Client: The target is an SMI1/KNR4 family protein from Kribbella, possibly one domain of it.
Target sequence: MNDSTMDKVFDRLLSRGVSKSEFRGCSPQEIGEIKARQGVSAIPGEYLCYLQHIGRGAGSFQKGTDAYYPNVLDLKEAAEELLEENGSKIVLGPKSLVFEMHQGYEFAWFPDVETNRPAVNWYSEVSGDEIKEWPSLPAYLMYRLRGG
The binder is a 94-residue minibinder.
Starting sequence: GEEEVIRAADARLDRHDKPLTIDEANDLQSKLIPAMFRLIAAGDPELSLLVLQALRRIASFRKHHPKRYGPDGNGPLAARLERVIGQAEAFLAQ

Predicted complex (target, then binder):
């Protein structure tokens, strides 16, 4: 059983020196923009929680990668361009949401936002179509916070 | 040595908490390109592949973030990078 939660993610951020005053959440309007630009009709509950608390930033956490509003708006298009350039057989699909892209050569996505607790898939052009998967968003974020 | 150049480049390219700048990408490229040619001359395909993978990430950085890094992402250094990647790919295909 995956026992990671967004509360554990936020606690880990605080323990690593991010102050609560550095949490920058998205407004409902900004979350609506994300839905529209990613072409999805739903936001999974854990990603909604993420967006509401740190959707615009959390100190230095992920500051060197595109994950936050407004940069997140364009990530599905950017990921599709990367896959096409690399000749990848991966298709993101209409229910996918790309929530993170590192410097143009790696990205993470939910394959189906209508799943209650979707898995996180991860693509790197180094490993290509051998993608990695975490069972949930909190599991993925805890991996990132442990130094991965 | 070449392994140290590769390790330093990978460490910087993998950092999620600090944005890569064009100046840093140029610096990494300036160290990786000579390392690539030395490894090709030495006939070392394993380390050559690792340098190629780092150079490909820099090339993707330049191509996928022109809005963020301006027109300099596609300048003469980007053109040189693409030529070196092609030479490395040809070497490794042998």
């Amino acid at each position: 059983m995956n026992d990671s939660t967004m509360d554990k993610v936020f606690d880990r951020l605080l323990s690593r020196g991010v102050s609560k005053s550095e949490f920058r959440g998205c407004s409902p309007q900004e979350i609506g923009e994300i839905k529209a630009r990613q072409g999805v009709s739903a936001i999974p509950g854990e990603y909604l929680c993420y967006l509401q608390h740190i959707g615009r930033g959390a100190g230095s956490f992920q500051k060197g990668t595109d994950a936050y509003y407004p940069n997140v708006l364009d990530l599905k298009e950017a990921a599709e361009e990367l896959l096409e350039e690399n000749g990848s057989k991966i298709v993101l699909g209409p229910k996918s949401l790309v929530f993170e892209m590192h410097q143009g050569y790696e990205f993470a996505w939910f394959p189906d936002v209508e799943t209650n607790r979707p898995a996180v898939n991860w693509y790197s052009e180094v490993s290509g179509d051998e993608i990695k998967e975490w069972p949930s968003l909190p599991a993925y974020l805890m991996y990132r916070l442990r130094g991965g | 040595g070449e392994e140290e150049v590769i390790r330093a480049a990978d460490a910087r390219l993998d950092r999620h908490d600090k944005p890569l700048t064009i100046d840093e990408a140029n610096d990494l490229q300036s160290k990786l390109i000579p390392a690539m040619f030395r490894l090709i001359a030495a006939g070392d395909p394993e380390l050559s592949l690792l340098v190629l993978q780092a150079l490909r990430r820099i090339a993707s950085f330049r191509k996928h973030h022109p809005k963020r890094y301006g027109p300099d992402g596609n300048g003469p250094l980007a053109a040189r990078l693409e030529r070196v990647i092609g030479q490395a790919e040809a070497f490794l295909a042998q």
Where does it sit?

Consultant: On a face of the target built from strand residues Glu100 to Glu106, the loop around Lys63 to Asp66, and nearby helices. The site is rich in acids: Asp66, Glu81, Glu100, Glu106 and Glu125, with Tyr105 and Val126 offering greasier surface. The binder uses helix 1, the loop after it, and helix 3. Its Leu13 makes backbone hydrogen bonds to target His102 and Tyr105, and its Arg68 pairs with target Asp66. All these structures and effects are computed from interface scores; no experiment has tested them.

Client: Start with His65Glu, on helix 3. What does the histidine do, and does glutamate suit the spot?

Consultant: Binder His65 only grazes target Asp66, Gln103 and Gly104. With glutamate, computed binding goes down sharply, so the starting design remains the incumbent. The mutant has no reliable predicted pose, hence no new contacts to read. A likely reason is charge: glutamate brings a negative group towards target Asp66, also negative.

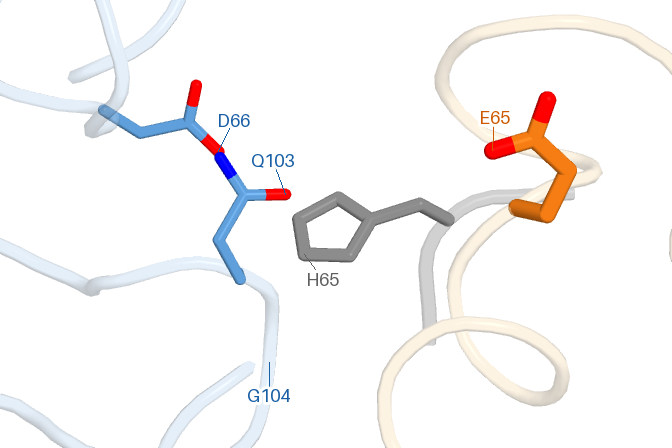
His65Glu, with the old side chain in gray, the new one in orange and target Asp66, Gln103 and Gly104 in blue, laid onto the earlier design's pose. In every panel, a dashed line is a polar contact in that particular model; some don't hold up in repeat predictions, and the text doesn't count them.

Client: Next, His16Arg, in the loop after helix 1.

Consultant: His16 holds target Lys63 and Gly64 through backbone hydrogen bonds, while its side chain rests against target His102 and Arg144. In the arginine mutant, computed binding goes up sharply, and this becomes the incumbent. The backbone bonds and both packing contacts stay, and Arg16 adds salt bridges to target Glu100 and Glu106. Those opposite charges probably outweigh having target Arg144, a like charge, close by. Binder Asp17, Leu20 and Phe61 also gain contacts.

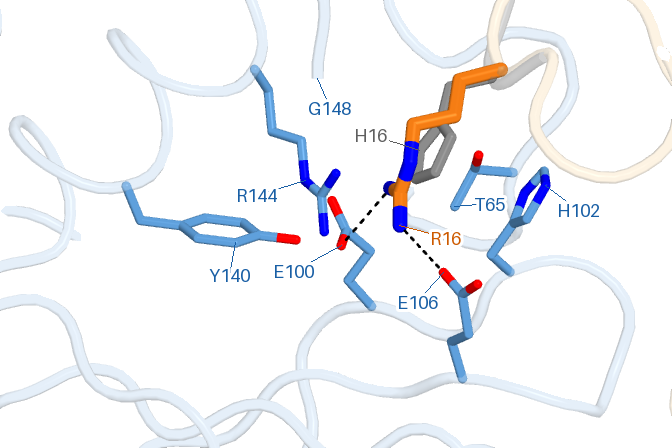
His16Arg beside target Glu100, His102, Glu106 and Arg144.

Client: Two positions along is Lys18Arg. Does swapping one positive residue for another matter?

Consultant: Lys18 makes only light contact with target Gly64. Computed binding hardly moves, and the incumbent stays. Arg18 makes the same light contact, which fits: the charge is unchanged and there is little interaction to improve.

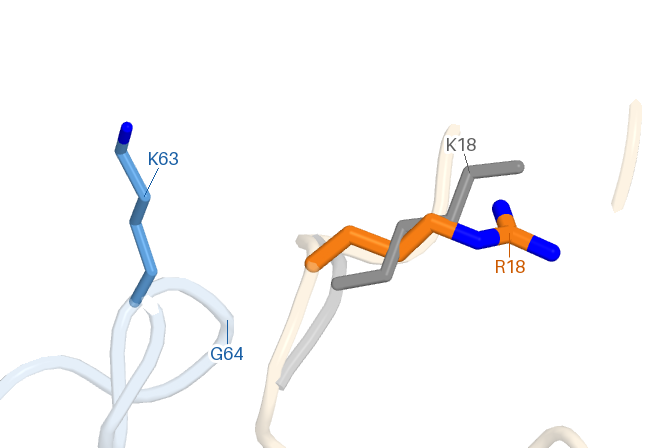
Lys18Arg near target Lys63 and Gly64.

Client: Back on helix 3, try His64Tyr.

Consultant: In the incumbent, His64 packs against target Gly104 and little else. With tyrosine, computed binding goes up, and the mutant takes over as incumbent. Tyr64 reaches target Ala78, Met101 and Gln103 as well as Gly104, and hydrogen-bonds to target Asp66. The larger aromatic ring plausibly covers more surface while its hydroxyl satisfies a polar neighbour.

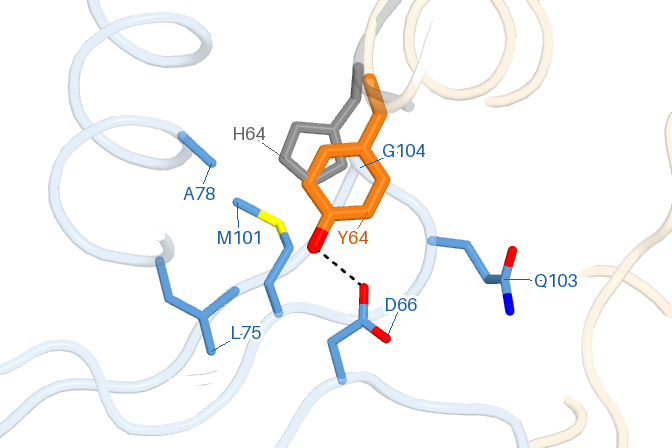
His64Tyr among target Asp66, Ala78, Met101, Gln103 and Gly104.

Client: If tyrosine can do that, what about Pro19Tyr in the loop?

Consultant: Pro19 lies against target Lys63 and Gly64. Here computed binding stays about level, so the incumbent is kept. Tyr19 gives up Lys63 but gains packing and a hydrogen bond at target Asp66. The losses and gains may simply offset each other.

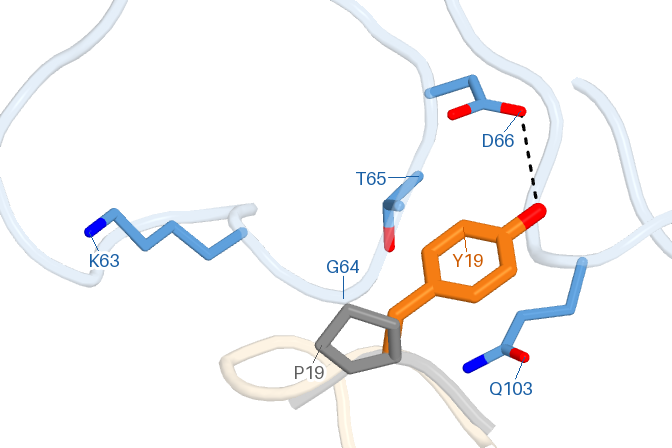
Pro19Tyr near target Lys63, Gly64 and Asp66.

Client: Now Arg57Ser, in the middle of helix 3.

Consultant: Arg57 lays its long side chain over target Tyr105 and Val126. Cut back to serine, computed binding drops steeply, and the incumbent stands. No trustworthy pose emerges for the mutant. Serine is probably too short to cover those two residues.

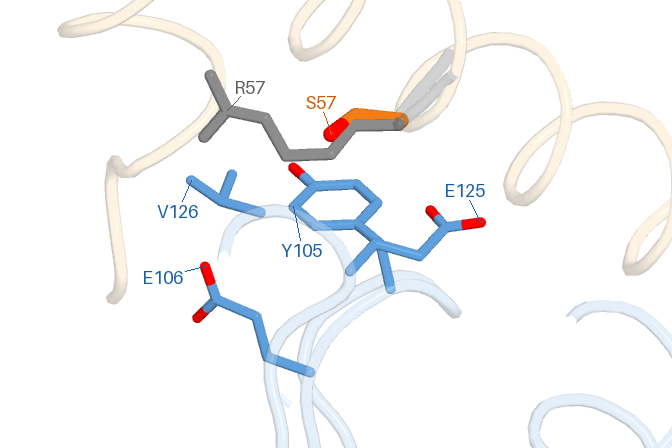
Arg57Ser near target Tyr105, Glu125 and Val126, laid onto the earlier design's pose.

Client: A double mutant: Arg16Ser with Asp17Trp.

Consultant: Arg16 carries the salt bridges to target Glu100 and Glu106; Asp17 only brushes target Ser60, Lys63 and Gly64. Together the mutations send computed binding down sharply, leaving the incumbent in place. Again the predicted pose is unreliable. Serine cannot replace arginine's charge, which may be the problem, but this pair alone cannot separate the two mutations.

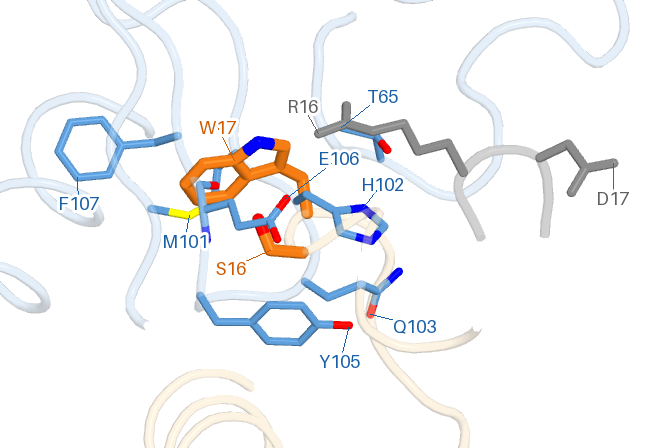
Arg16Ser and Asp17Trp near target His102, Tyr105 and Glu106, laid onto the earlier design's pose.

Client: Another pair: Lys18Arg again, now with Pro66Arg on helix 3.

Consultant: Lys18 still barely meets target Gly64, and Pro66 has no steady target contact. Computed binding goes up, and the double mutant becomes the incumbent. Arg18 lightly meets target Lys63 and Gly64, while Arg66 makes no steady contact either. The contacts do not explain the gain.

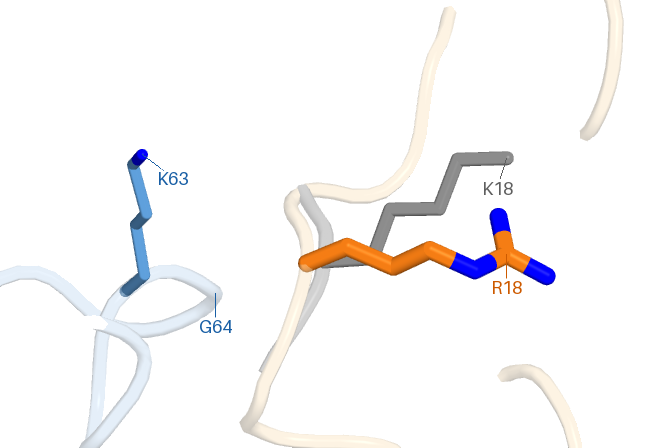
Lys18Arg near target Lys63 and Gly64.

Client: Then Arg18Phe together with Ser60Asn?

Consultant: Arg18 has those same light contacts, and Ser60, on helix 3, hydrogen-bonds to target Glu125. Computed binding goes down, so the incumbent holds. Asn60 keeps the bond to Glu125 and adds packing on target Leu82; Phe18 only skims Gly64. Nothing in these contacts accounts for the loss, and the blame cannot be divided.

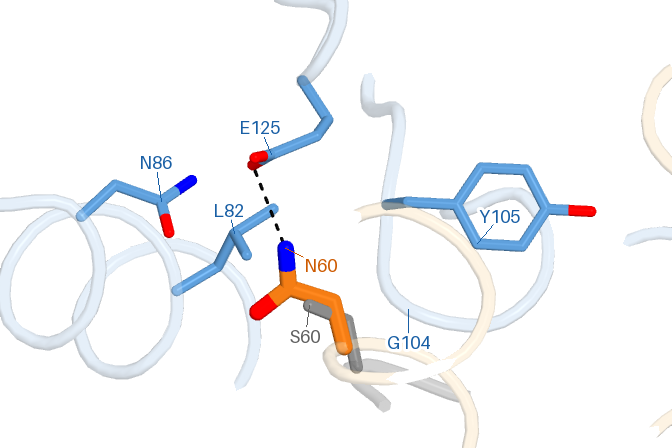
Ser60Asn near target Leu82 and Glu125.

Client: What if position 18 goes back, as Arg18Lys, with Arg66 left in place?

Consultant: Arg18 gives up only its slight touch on target Lys63 and Gly64. Computed binding is essentially unchanged, and the incumbent stays. Lys18 touches the same two residues. Since lysine and arginine look interchangeable here, the earlier double mutant's gain probably comes from Pro66Arg, by a route the contacts do not show.

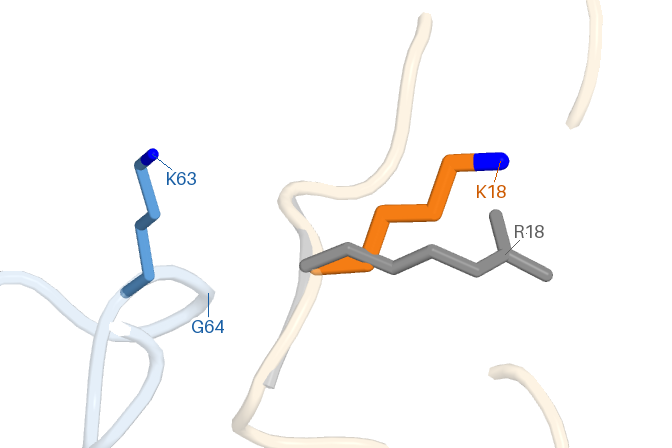
Arg18Lys near target Lys63 and Gly64.

Client: And Asp17Trp by itself?

Consultant: Asp17 makes only glancing contact with target Ser60, Lys63 and Gly64. Computed binding stays flat; the incumbent remains. Trp17 packs on target Ser60, Phe61 and Leu145, yet the added contact brings no predicted benefit, for no visible reason. Because tryptophan is tolerated here, losing Arg16 is the likelier cause of the earlier double mutant's collapse.

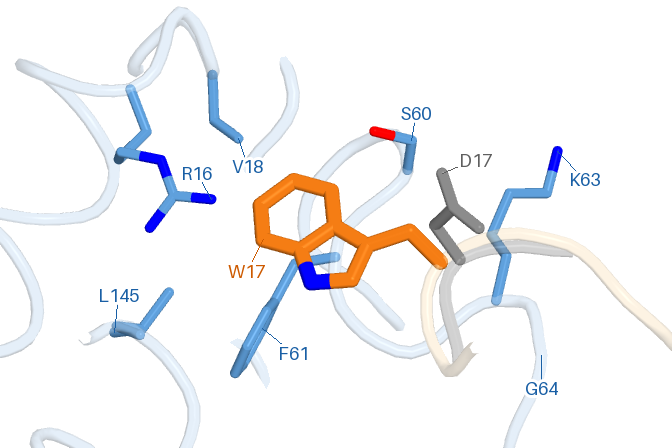
Asp17Trp near target Ser60, Phe61 and Leu145.

Client: Test the tyrosine on helix 3 with Tyr64Ala.

Consultant: Tyr64 holds target Asp66 by a hydrogen bond and packs on Ala78, Met101, Gln103 and Gly104. As alanine, computed binding falls a long way, and the incumbent is kept. Only faint contact with target Gln103 and Gly104 survives. Alanine lacks both the ring and the hydroxyl, which likely explains the fall.

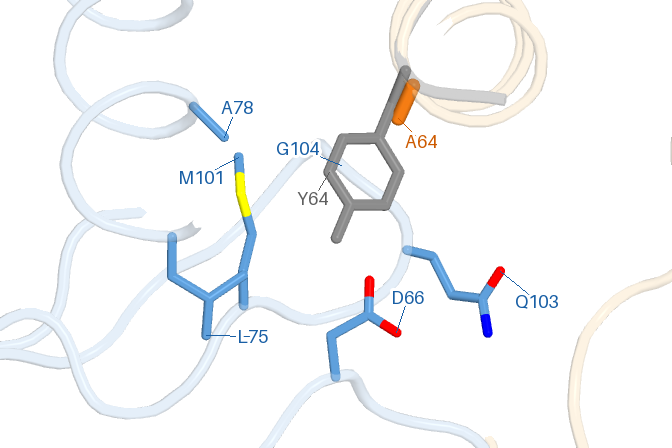
Tyr64Ala among target Asp66, Ala78, Met101, Gln103 and Gly104.

Client: Is an aromatic ring also needed at position 61? Take Phe61Leu.

Consultant: Phe61 packs on target Gln103 and Tyr105. Computed binding shows no real change, and the incumbent stays. Leu61 keeps both contacts, though binder Leu20 loses its own with Gln103. Another greasy side chain seems to be enough.

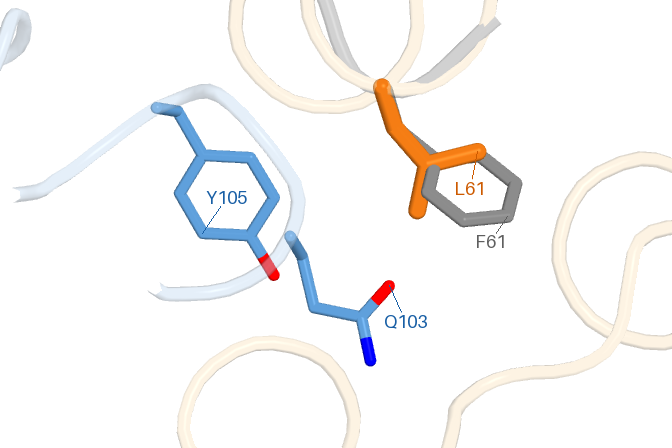
Phe61Leu against target Gln103 and Tyr105.

Client: Return to the loop with Arg16Ile plus Arg18His.

Consultant: Arg16 bridges target Glu100 and Glu106, and Arg18 touches Lys63 and Gly64 lightly. Computed binding goes down, so the incumbent survives. Ile16 keeps the backbone bonds to Lys63 and Gly64 and packs on target Arg144, but both salt bridges vanish; His18 just grazes Gly64. Losing the charge pairing at 16 is the likelier reason, though the mutations come together.

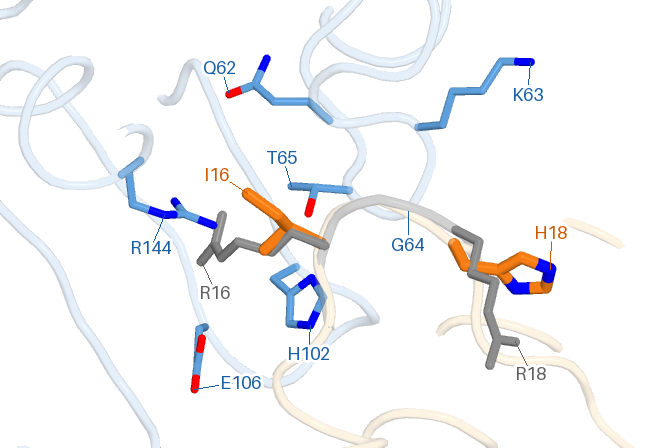
Arg16Ile and Arg18His near target Lys63, Gly64, His102, Glu106 and Arg144.

Client: Finally for this loop, Asp17Glu?

Consultant: Asp17 offers only its slight contacts with target Ser60, Lys63 and Gly64. Computed binding is about the same, and the incumbent is retained. Glu17 keeps those touches and adds a faint one to target Arg16. The charge is the same, so a small effect is unsurprising.

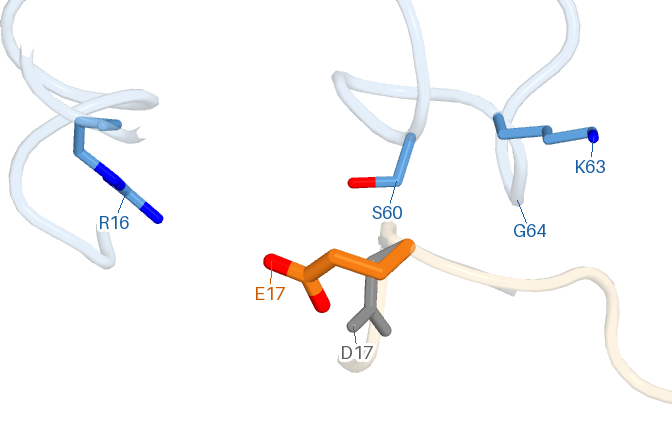
Asp17Glu near target Arg16, Ser60, Lys63 and Gly64.

Client: So which design leads overall?

Consultant: The one carrying His16Arg, Lys18Arg, His64Tyr and Pro66Arg; its computed binding is far above the starting design's.
Final sequence: GEEEVIRAADARLDRRDRPLTIDEANDLQSKLIPAMFRLIAAGDPELSLLVLQALRRIASFRKYHRKRYGPDGNGPLAARLERVIGQAEAFLAQ

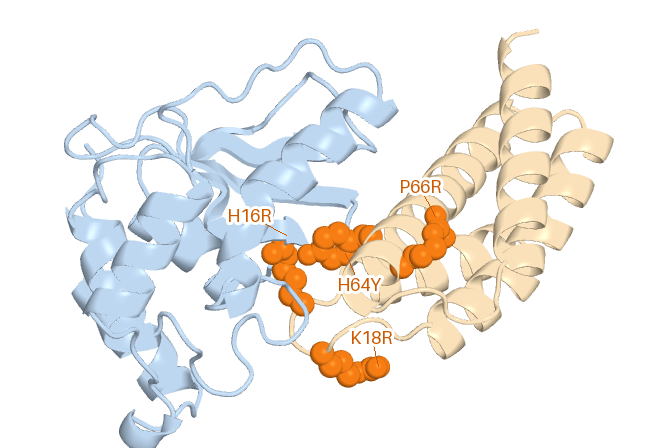
The whole final complex, target in pale blue and binder in pale orange, with the side chains that differ from the start as orange spheres.

Client: What does this target want from a binder?

Consultant: The predictions favor a positive, long side chain at 16 to meet target Glu100 and Glu106; serine and isoleucine both do worse there, though only in pairs. At 64 they favor tyrosine, which combines a broad ring with a polar tip for Asp66; histidine is weaker and alanine far weaker. Arg57 should stay long enough to cover Tyr105 and Val126. Position 61 needs a greasy residue, phenylalanine or leucine. Positions 17 and 19 tolerate change, and 18 accepts lysine or arginine alike. Arginine at 66 probably helps, for reasons still unclear. What to avoid is glutamate at 65, near Asp66, and trimming 57 or 64 to something small. Extra contact alone is no guarantee either, as Trp17 shows.